# Reading a nanobody interface one swap at a time

The target is the DUF3102 domain-containing protein from Hyphomicrobiales, and the binder is a nanobody.

Target sequence: MQLAAESIIEVGRELIEQQASLGRGSFLAWIEAEFSMSQRTAYNFMAVHKKFGNKVATVASLPPTALYALAAPSTPDSIREELVAKMATSWQTASPRRPLSPLAAQSERYSE

Starting nanobody: QVQLVESGGGLVQAGGSLRLSCAASGSTFRPYTMGWYRQAPGKQREVVATSKDPSRTFYADSVKGRFTISRDNDKNTVDLQMNNLKPEDTADYYCRAYILTSSGRLYSYWGQGTQVTVSS

Modelled complex:
Amino acid sequence: MQLAAESIIEVGRELIEQQASLGRGSFLAWIEAEFSMSQRTAYNFMAVHKKFGNKVATVASLPPTALYALAAPSTPDSIREELVAKMATSWQTASPRRPLSPLAAQSERYSE
Amino acid sequence: QVQLVESGGGLVQAGGSLRLSCAASGSTFRPYTMGWYRQAPGKQREVVATSKDPSRTFYADSVKGRFTISRDNDKNTVDLQMNNLKPEDTADYYCRAYILTSSGRLYSYWGQGTQVTVSS
């Protein structure tokens, strides 16, 4: 069974490919018929593929709502990277590292 | 767990007709969207027609009015009636069954394809 993140990324790739083939009006009709999805959901899937298509393992365990939020065009790259880093850190079960403050955790200041 | 077998391809003159058939086994197709895709040499596979259920259908602009998809959930079959065929319809045609579940899981199955050649 495929994880939800993997499926969203795979569907997102297919949506991008078929959009190029079909043209806008036919694409919208197709996503309704094929996936029973709104235009907004389709663009969320496409955005997830664009942002995370080469990072599937990194985001595989994230729920769809988190993937949509992280991949949204309105989400700045620096915020996306900070939130992904916090989520990765929160998976550790050993002694908690000292809580990351939003200021100390902002990797954009140390993007090296 | 869904196995798809296409049939009905062949060589036909432009303006002619063919009927493609896809039979499925393994489990019922009732929850799945059924579709026909095609791929010409050197091109990406593209959707031709889909049927979410017997009354909800989609057709690519290039085939509207010429092709008709029909679905029989009791027989687990989906057919594509192709009329007024043109050389540009020449391609391998693939049957597809798929569902994107409410939990976000994709289950997608493809047949092995059937070749349609339209001579001018």

Both the complexes and the binding outcomes described here were computed from models, not measured at the bench. Residues are numbered sequentially along each chain.

## 1. F58M with L100E

The first parent was the starting design. This candidate changed Phe58 in CDR2, which packed against the target's Leu22, Ser26, Ala29 and Trp30, and Leu100 in CDR3, which packed against the target's Phe35.

The interaction between the target and the F58M/L100E variant suffered badly in the prediction, so the parent stayed. The model could not place the variant reliably, leaving no new contacts to read. One likely problem is the acidic Glu100, which suits neither greasy Phe35 nor the acidic residues nearby, but the two swaps cannot be separated.

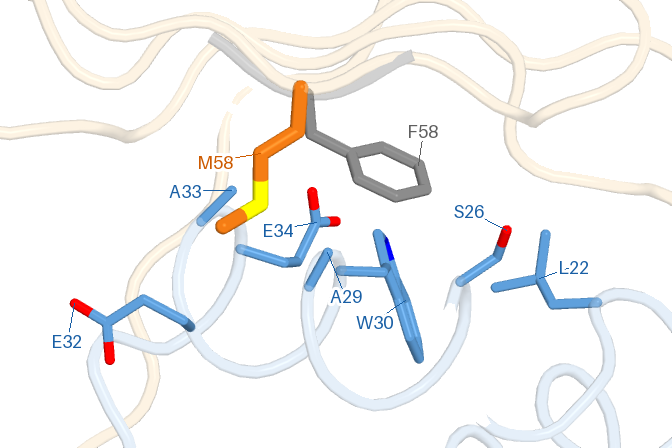
F58M laid onto the earlier pose, with the old side chain gray, the new one orange and the target's Leu22, Ser26, Ala29, Trp30, Glu32, Ala33 and Glu34 blue. Throughout, dashed lines are the polar contacts of just the one model drawn; the text follows the consensus of the predictions, so the two can differ.

## 2. F58L with R96D

Phe58 was swapped again, this time for leucine. Alongside it, Arg96 in CDR3, which formed salt bridges with the target's Glu14 and Glu34, became aspartate.

Note on F58L/R96D: predicted binding went down by a large margin, and the parent was kept. Again the model gave no trustworthy placement. Asp96 would put a negative charge where the target is already negative, a probable source of repulsion, though F58L may have contributed as much.

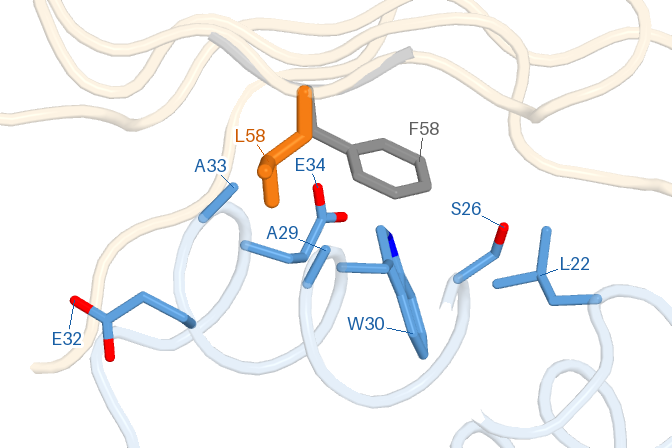
F58L laid onto the earlier pose, beside the target's Leu22, Ser26, Ala29, Trp30, Glu32, Ala33 and Glu34.

## 3. T33S with T50S

These two swaps each trimmed a methyl group from a threonine. Thr33 in CDR1 made only slight contact with the target's Glu34, and Thr50 in CDR2 lightly touched the target's Trp30, Ala33 and Glu34.

With T33S/T50S, the binder likely ranked alongside the parent, which remained in place. Ser33 now hydrogen-bonded to the backbone of Glu34, and Ser50 hydrogen-bonded to Glu34. Elsewhere, the binder's Arg105 lost its packing on the target's Met1 and Gln2. Those gains and losses may have roughly cancelled.

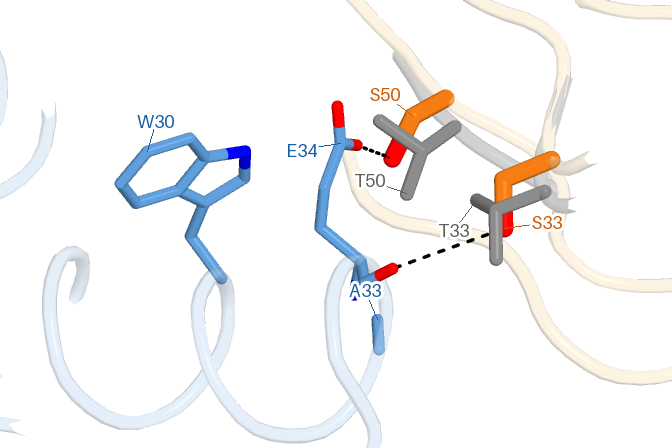
T33S and T50S near the target's Trp30, Ala33 and Glu34.

## 4. Y98R

Tyr98, in CDR3, hydrogen-bonded to the target's Glu34 and packed on Glu34 and Phe35. This candidate replaced it with arginine and changed nothing else.

The interaction between the target and the Y98R variant was predicted to benefit, and this design became the new parent. Arg98 formed salt bridges with both Glu14 and Glu34 while still packing on Glu34 and Phe35. The binder also shifted in the model, and Arg105 lost its packing on Met1 and Gln2. The likely reason for the gain is charge: a basic side chain suits an acidic pair better than a neutral one does.

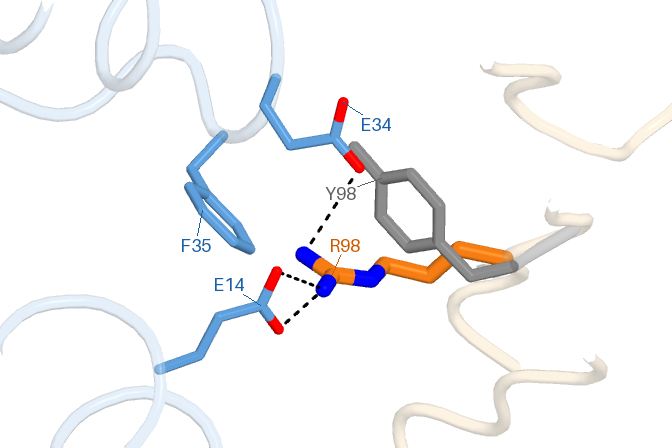
Y98R near the target's Glu14, Glu34 and Phe35, with the old binder laid onto the new pose.

## 5. Y107Q

Tyr107 lies late in CDR3 and had no steady contact with the target in the new parent. The swap put glutamine there.

Note on Y107Q: predicted binding stayed put, and the parent was retained. Gln107 made no steady contact either, although neighboring Leu106 gained packing on the target's Val11. A side chain that does not engage the target probably has little to lose when it is changed.

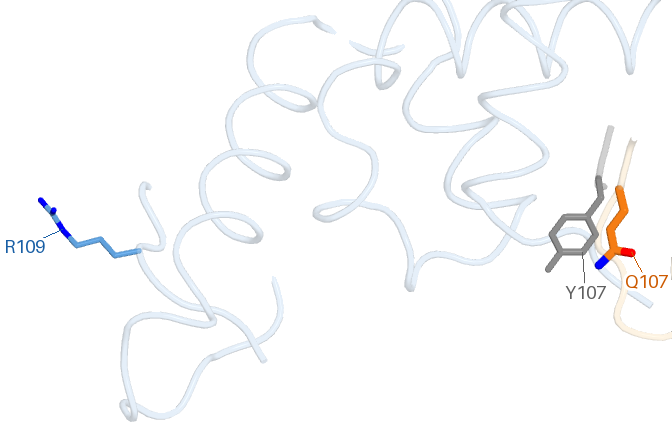
Y107Q, with the target's Arg109 drawn nearby.

## 6. F58I with S108I

In the current parent, Phe58 packed on the target's Ser26, Ala29 and Trp30. It became isoleucine, while Ser108, a CDR3 residue without steady target contact, also became isoleucine.

With F58I/S108I, the binder likely ranked below the parent, which was carried on. Ile58 packed on Ala29, Trp30 and Ala33, and Ile108 only grazed Glu10. The pose moved: Thr50 gained a hydrogen bond to Glu34, but the backbone of Arg45 lost its bond to Gln18. Losing the aromatic ring at 58 may have mattered, though S108I clouds the comparison.

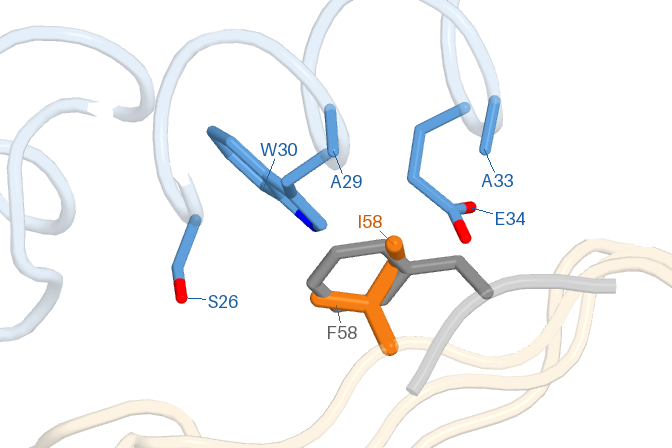
F58I near the target's Ser26, Ala29, Trp30, Ala33 and Glu34.

## 7. R96I

Arg96 in CDR3 now held a salt bridge with the target's Glu14 alone. This candidate swapped it for isoleucine, removing the charge.

The interaction between the target and the R96I variant was predicted to be essentially unaffected, so the parent did not change. Ile96 had no steady contact, but Tyr37 gained a hydrogen bond to the target's Trp30 and Leu106 packed on Val11. Arg98 still offered a positive charge to the acidic pair, which may be why losing this one cost little.

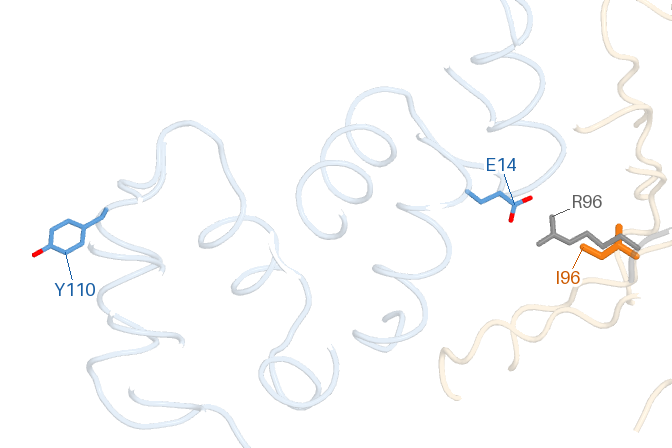
R96I near the target's Glu14 and Tyr110.

## 8. T57D with S102D

Both swaps introduced aspartate. Thr57 in CDR2 had no steady target contact, and Ser102 in CDR3 only brushed the target's Met1.

Note on T57D/S102D: predicted binding held level, and the parent stayed. Neither aspartate made steady contact. Both positions probably lie far enough from the main contacts for the added charge to matter little.

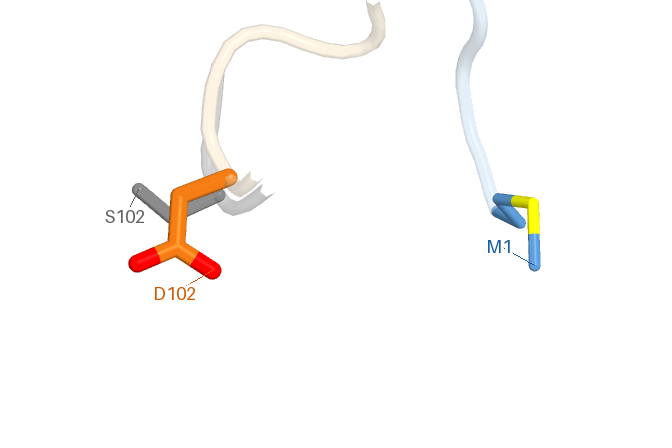
S102D near the target's Met1.

## 9. F58L

Here the leucine swap at Phe58 was tried alone. The parent's phenylalanine packed on the target's Ser26, Ala29 and Trp30.

With F58L, the binder likely ranked far below the parent, which was kept. The model found no dependable arrangement for the variant. Leucine is greasy but has no ring, which suggests that hydrophobicity alone is not enough beside Trp30.

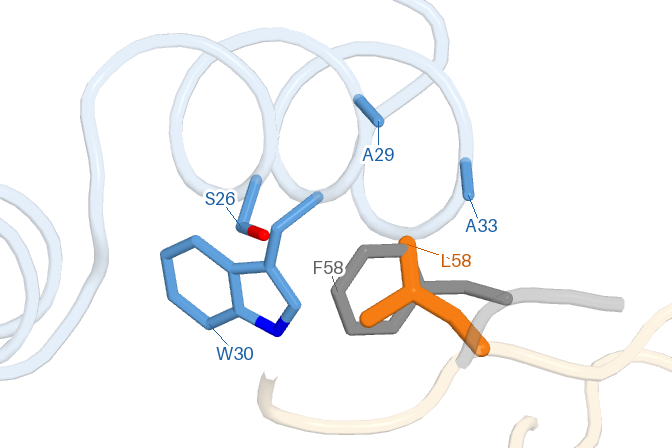
F58L near the target's Ser26, Ala29, Trp30 and Ala33.

## 10. F58W with R98K

Phe58, with the same three packing partners, became the larger tryptophan. Arg98, which bridged Glu14 and Glu34 and packed on Glu34 and Phe35, became lysine.

The interaction between the target and the F58W/R98K variant suffered in the prediction, leaving the parent in place. Trp58 packed on Leu22, Trp30 and Ala33. Lys98 kept its salt bridge and packing with Glu34 but lost Glu14 and Phe35. Tyr37 and Lys52 gained hydrogen bonds to Glu14 and Ser36, respectively. The shorter reach of Lys98 is one plausible cause, and the bulk of Trp58 is another.

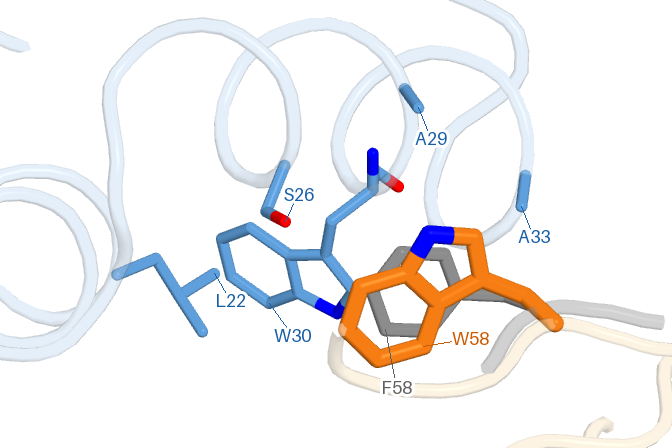
F58W near the target's Leu22, Ser26, Ala29, Trp30 and Ala33.

## 11. F58T with T101I

This candidate exchanged Phe58, still packed on Ser26, Ala29 and Trp30, for small, polar threonine. Thr101 in CDR3, which scarcely met the target's Met1, became isoleucine.

Note on F58T/T101I: predicted binding went down sharply, and the parent was carried forward. No reliable pose emerged. Threonine cannot replace the ring's greasy surface, a likely reason for the drop, although T101I was not tested separately.

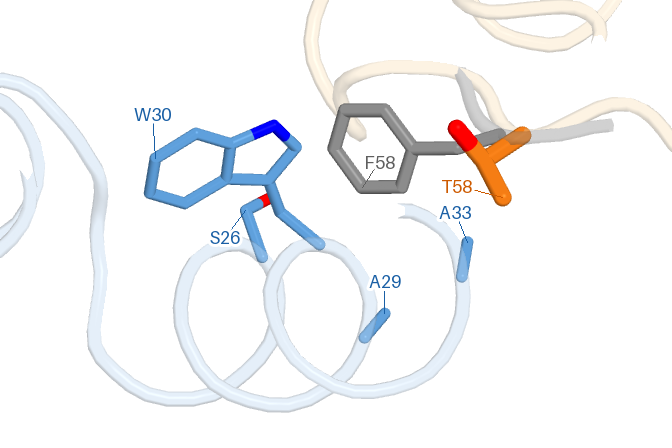
F58T laid onto the earlier pose, near the target's Ser26, Ala29, Trp30 and Ala33.

## 12. T33I with L100Y

Thr33 in CDR1 lightly touched Glu34, and Leu100 in CDR3 now packed on the target's Met1 and Leu3. They became isoleucine and tyrosine.

With T33I/L100Y, the binder likely ranked alongside the parent, which was not replaced. Ile33 packed on Glu34, and Tyr100 kept Met1 and Leu3 while adding Phe35. The extra packing brought no clear predicted gain, and the contacts do not explain why.

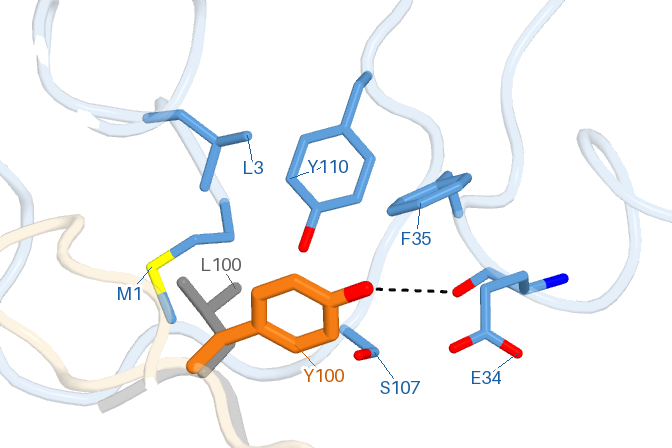
L100Y near the target's Met1, Leu3, Glu34, Phe35, Ser107 and Tyr110, with the old binder laid onto the new pose.

## 13. F58M with R98L

Methionine returned at position 58, where Phe58 packed on Ser26, Ala29 and Trp30. Arg98, with its salt bridges to Glu14 and Glu34, became leucine.

The interaction between the target and the F58M/R98L variant was predicted to suffer, so the parent held. Met58 touched all three old partners plus Leu22, and Leu98 still packed on Glu34 and Phe35. Thr33 packed on Glu34, and Lys64 hydrogen-bonded to Ser26. What disappeared was the charge pairing at 98, a likely contributor, though F58M may also have hurt.

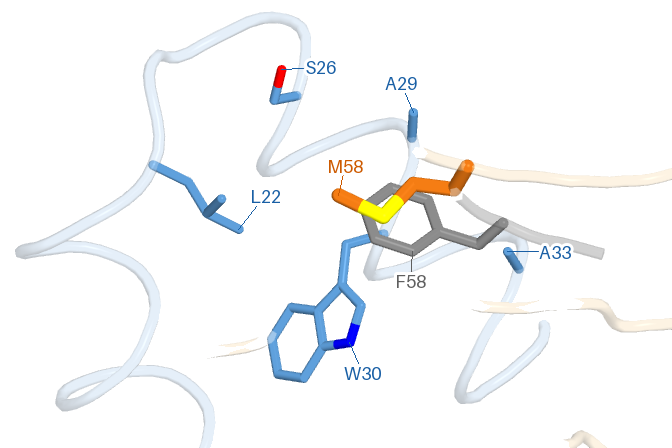
F58M near the target's Leu22, Ser26, Ala29, Trp30 and Ala33.

## 14. F58Y with R105K

Phe58 became tyrosine, which keeps the ring and adds a hydroxyl. Arg105 in CDR3, which made only light contact with the target's Glu6 and Ser7, became lysine.

Note on F58Y/R105K: predicted binding went down, and the parent was retained. Tyr58 packed on Ala29 and Trp30 but no longer on Ser26. Lys105 packed on Glu6 and formed a salt bridge with it, while Thr50 gained a hydrogen bond to Glu34. The new hydroxyl may sit poorly in a largely greasy patch, but this pair cannot settle that.

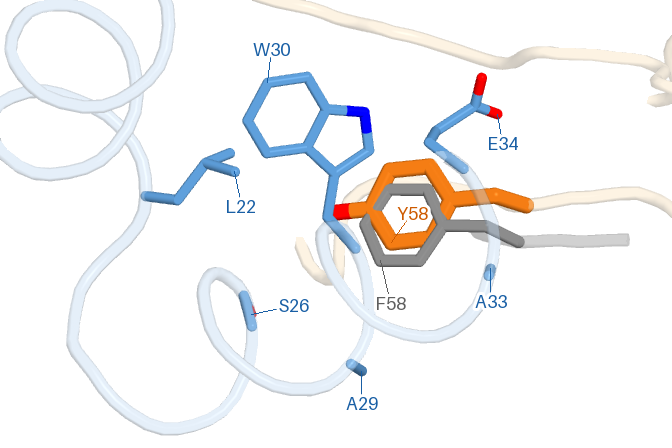
F58Y near the target's Leu22, Ser26, Ala29, Trp30, Ala33 and Glu34.

## 15. F58Y

The tyrosine swap was then made alone, replacing the same Phe58 and its packing on Ser26, Ala29 and Trp30.

With F58Y, the binder likely ranked below the parent, which stayed. Tyr58 hydrogen-bonded to the backbone of Ser26 and packed on Ala29, Trp30 and Ala33. The contact list looks healthy, so it does not explain the drop; the cost of burying a polar hydroxyl is one possibility.

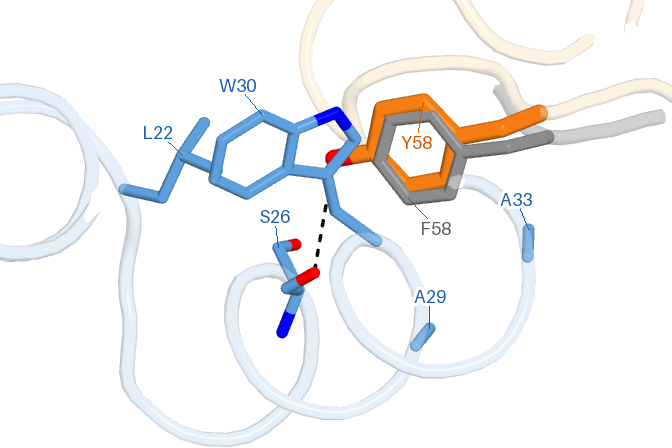
F58Y, made alone, near the target's Leu22, Ser26, Ala29, Trp30 and Ala33.

## 16. Y107W with S108I

Tyr107 and Ser108, neighbors in CDR3, both lacked steady target contact. They became tryptophan and isoleucine.

The interaction between the target and the Y107W/S108I variant was predicted to suffer, and the parent remained. Trp107 grazed Gln106 of the target and Ile108 grazed Tyr110. Meanwhile Arg98 lost its salt bridge with Glu14 and gained a hydrogen bond to the backbone of Glu34. The added bulk may have disturbed Arg98 indirectly.

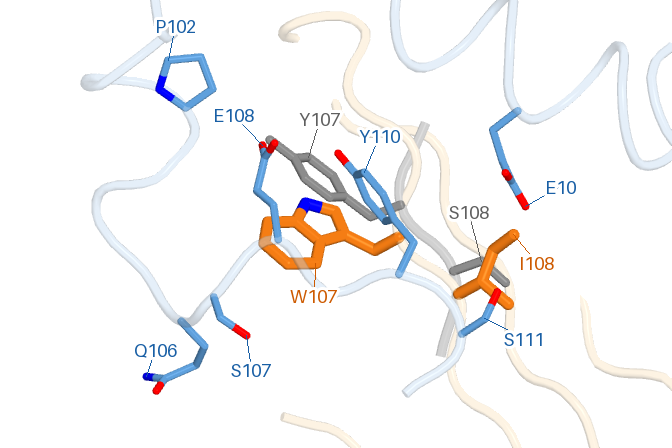
Y107W and S108I near the target's Glu10, Pro102, Gln106, Ser107, Glu108, Tyr110 and Ser111.

## 17. R56S with T101D

Arg56 in CDR2 had no steady target contact, and Thr101 in CDR3 only skimmed Met1. They became serine and aspartate.

Note on R56S/T101D: predicted binding stayed about level, and the parent was kept. Ser56 lightly touched Ala33, Asp101 made no steady contact, and Lys52 gained a hydrogen bond to Ser36. Changes at such lightly engaged positions probably had little to disrupt.

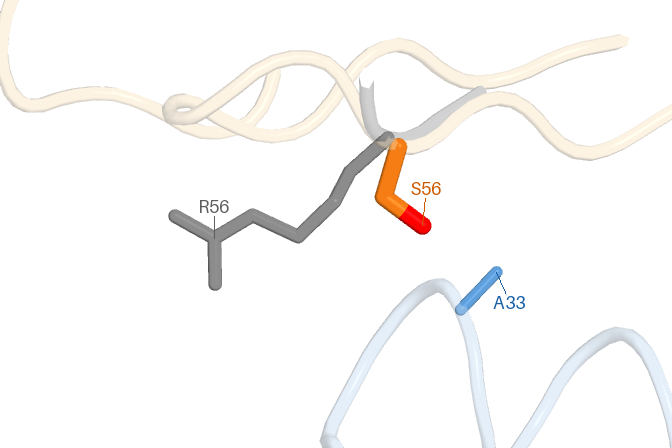
R56S near the target's Ala33.

## 18. F29S with R105Y

Phe29 in CDR1 had no steady target contact, while Arg105 in CDR3 only lightly met Glu6 and Ser7. They became serine and tyrosine.

With F29S/R105Y, the binder likely ranked far above the parent and replaced it. Ser29 still made no steady contact, but Tyr105 packed on the target's Ala4 and Glu6. The pose shifted: Tyr32 packed on Met1, and Thr33 packed on and hydrogen-bonded to Glu34, while the backbones of Arg45 and Val47 lost their bonds to Gln18. Tyrosine's broad aromatic surface may favor the new packing, but F29S was never separated from it.

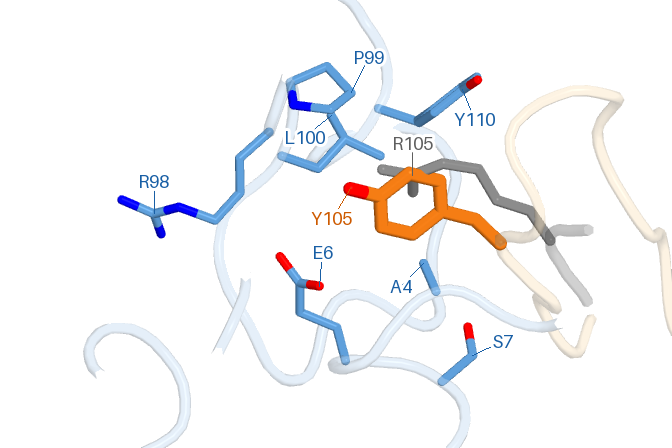
R105Y near the target's Ala4, Glu6, Ser7, Arg98, Pro99, Leu100 and Tyr110.

Final design: QVQLVESGGGLVQAGGSLRLSCAASGSTSRPYTMGWYRQAPGKQREVVATSKDPSRTFYADSVKGRFTISRDNDKNTVDLQMNNLKPEDTADYYCRARILTSSGYLYSYWGQGTQVTVSS

This last parent was the overall best, carrying Y98R, F29S and R105Y. It was predicted to bind far better than the starting design, with moderate confidence in its modeled interface.

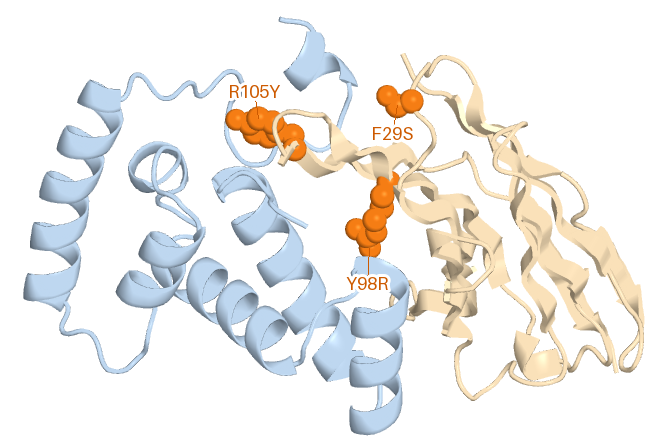
The whole final complex, with the target pale blue, the binder pale orange and the side chains changed from the start as orange spheres.

## What this target wants from a binder

The predictions favor phenylalanine at position 58, set against the target's Leu22, Ser26, Ala29 and Trp30. Leucine and tyrosine each lowered the predicted ranking when tried alone. Methionine, isoleucine, tryptophan and threonine appeared only in losing pairs, so the case against them is less direct. An aromatic ring without added polarity or bulk seems the safest choice.

The second anchor is the acidic pair, Glu14 and Glu34. Arginine at 98 improved on tyrosine by itself, and lysine and leucine there both came in weaker pairs. Arg96 also faces Glu14, but with Arg98 present, isoleucine at 96 cost little. Aspartate at 96 is best avoided, with the caution that it was tested only beside F58L.

At 105, tyrosine packed on Ala4 and Glu6 in the final design and is worth keeping, together with F29S, since their effects were never separated. At 100, leucine and tyrosine both seem workable, while glutamate looks risky on paired evidence.

Small changes at 33 and 50 were tolerated, as were the paired swaps at 57 and 102. Position 107 accepted glutamine, but adding bulk at 107 and 108 together did not help. The predictions therefore favor protecting Phe58 and Arg98 first, keeping negative charge away from Glu14 and Glu34, and judging a swap by more than its number of contacts.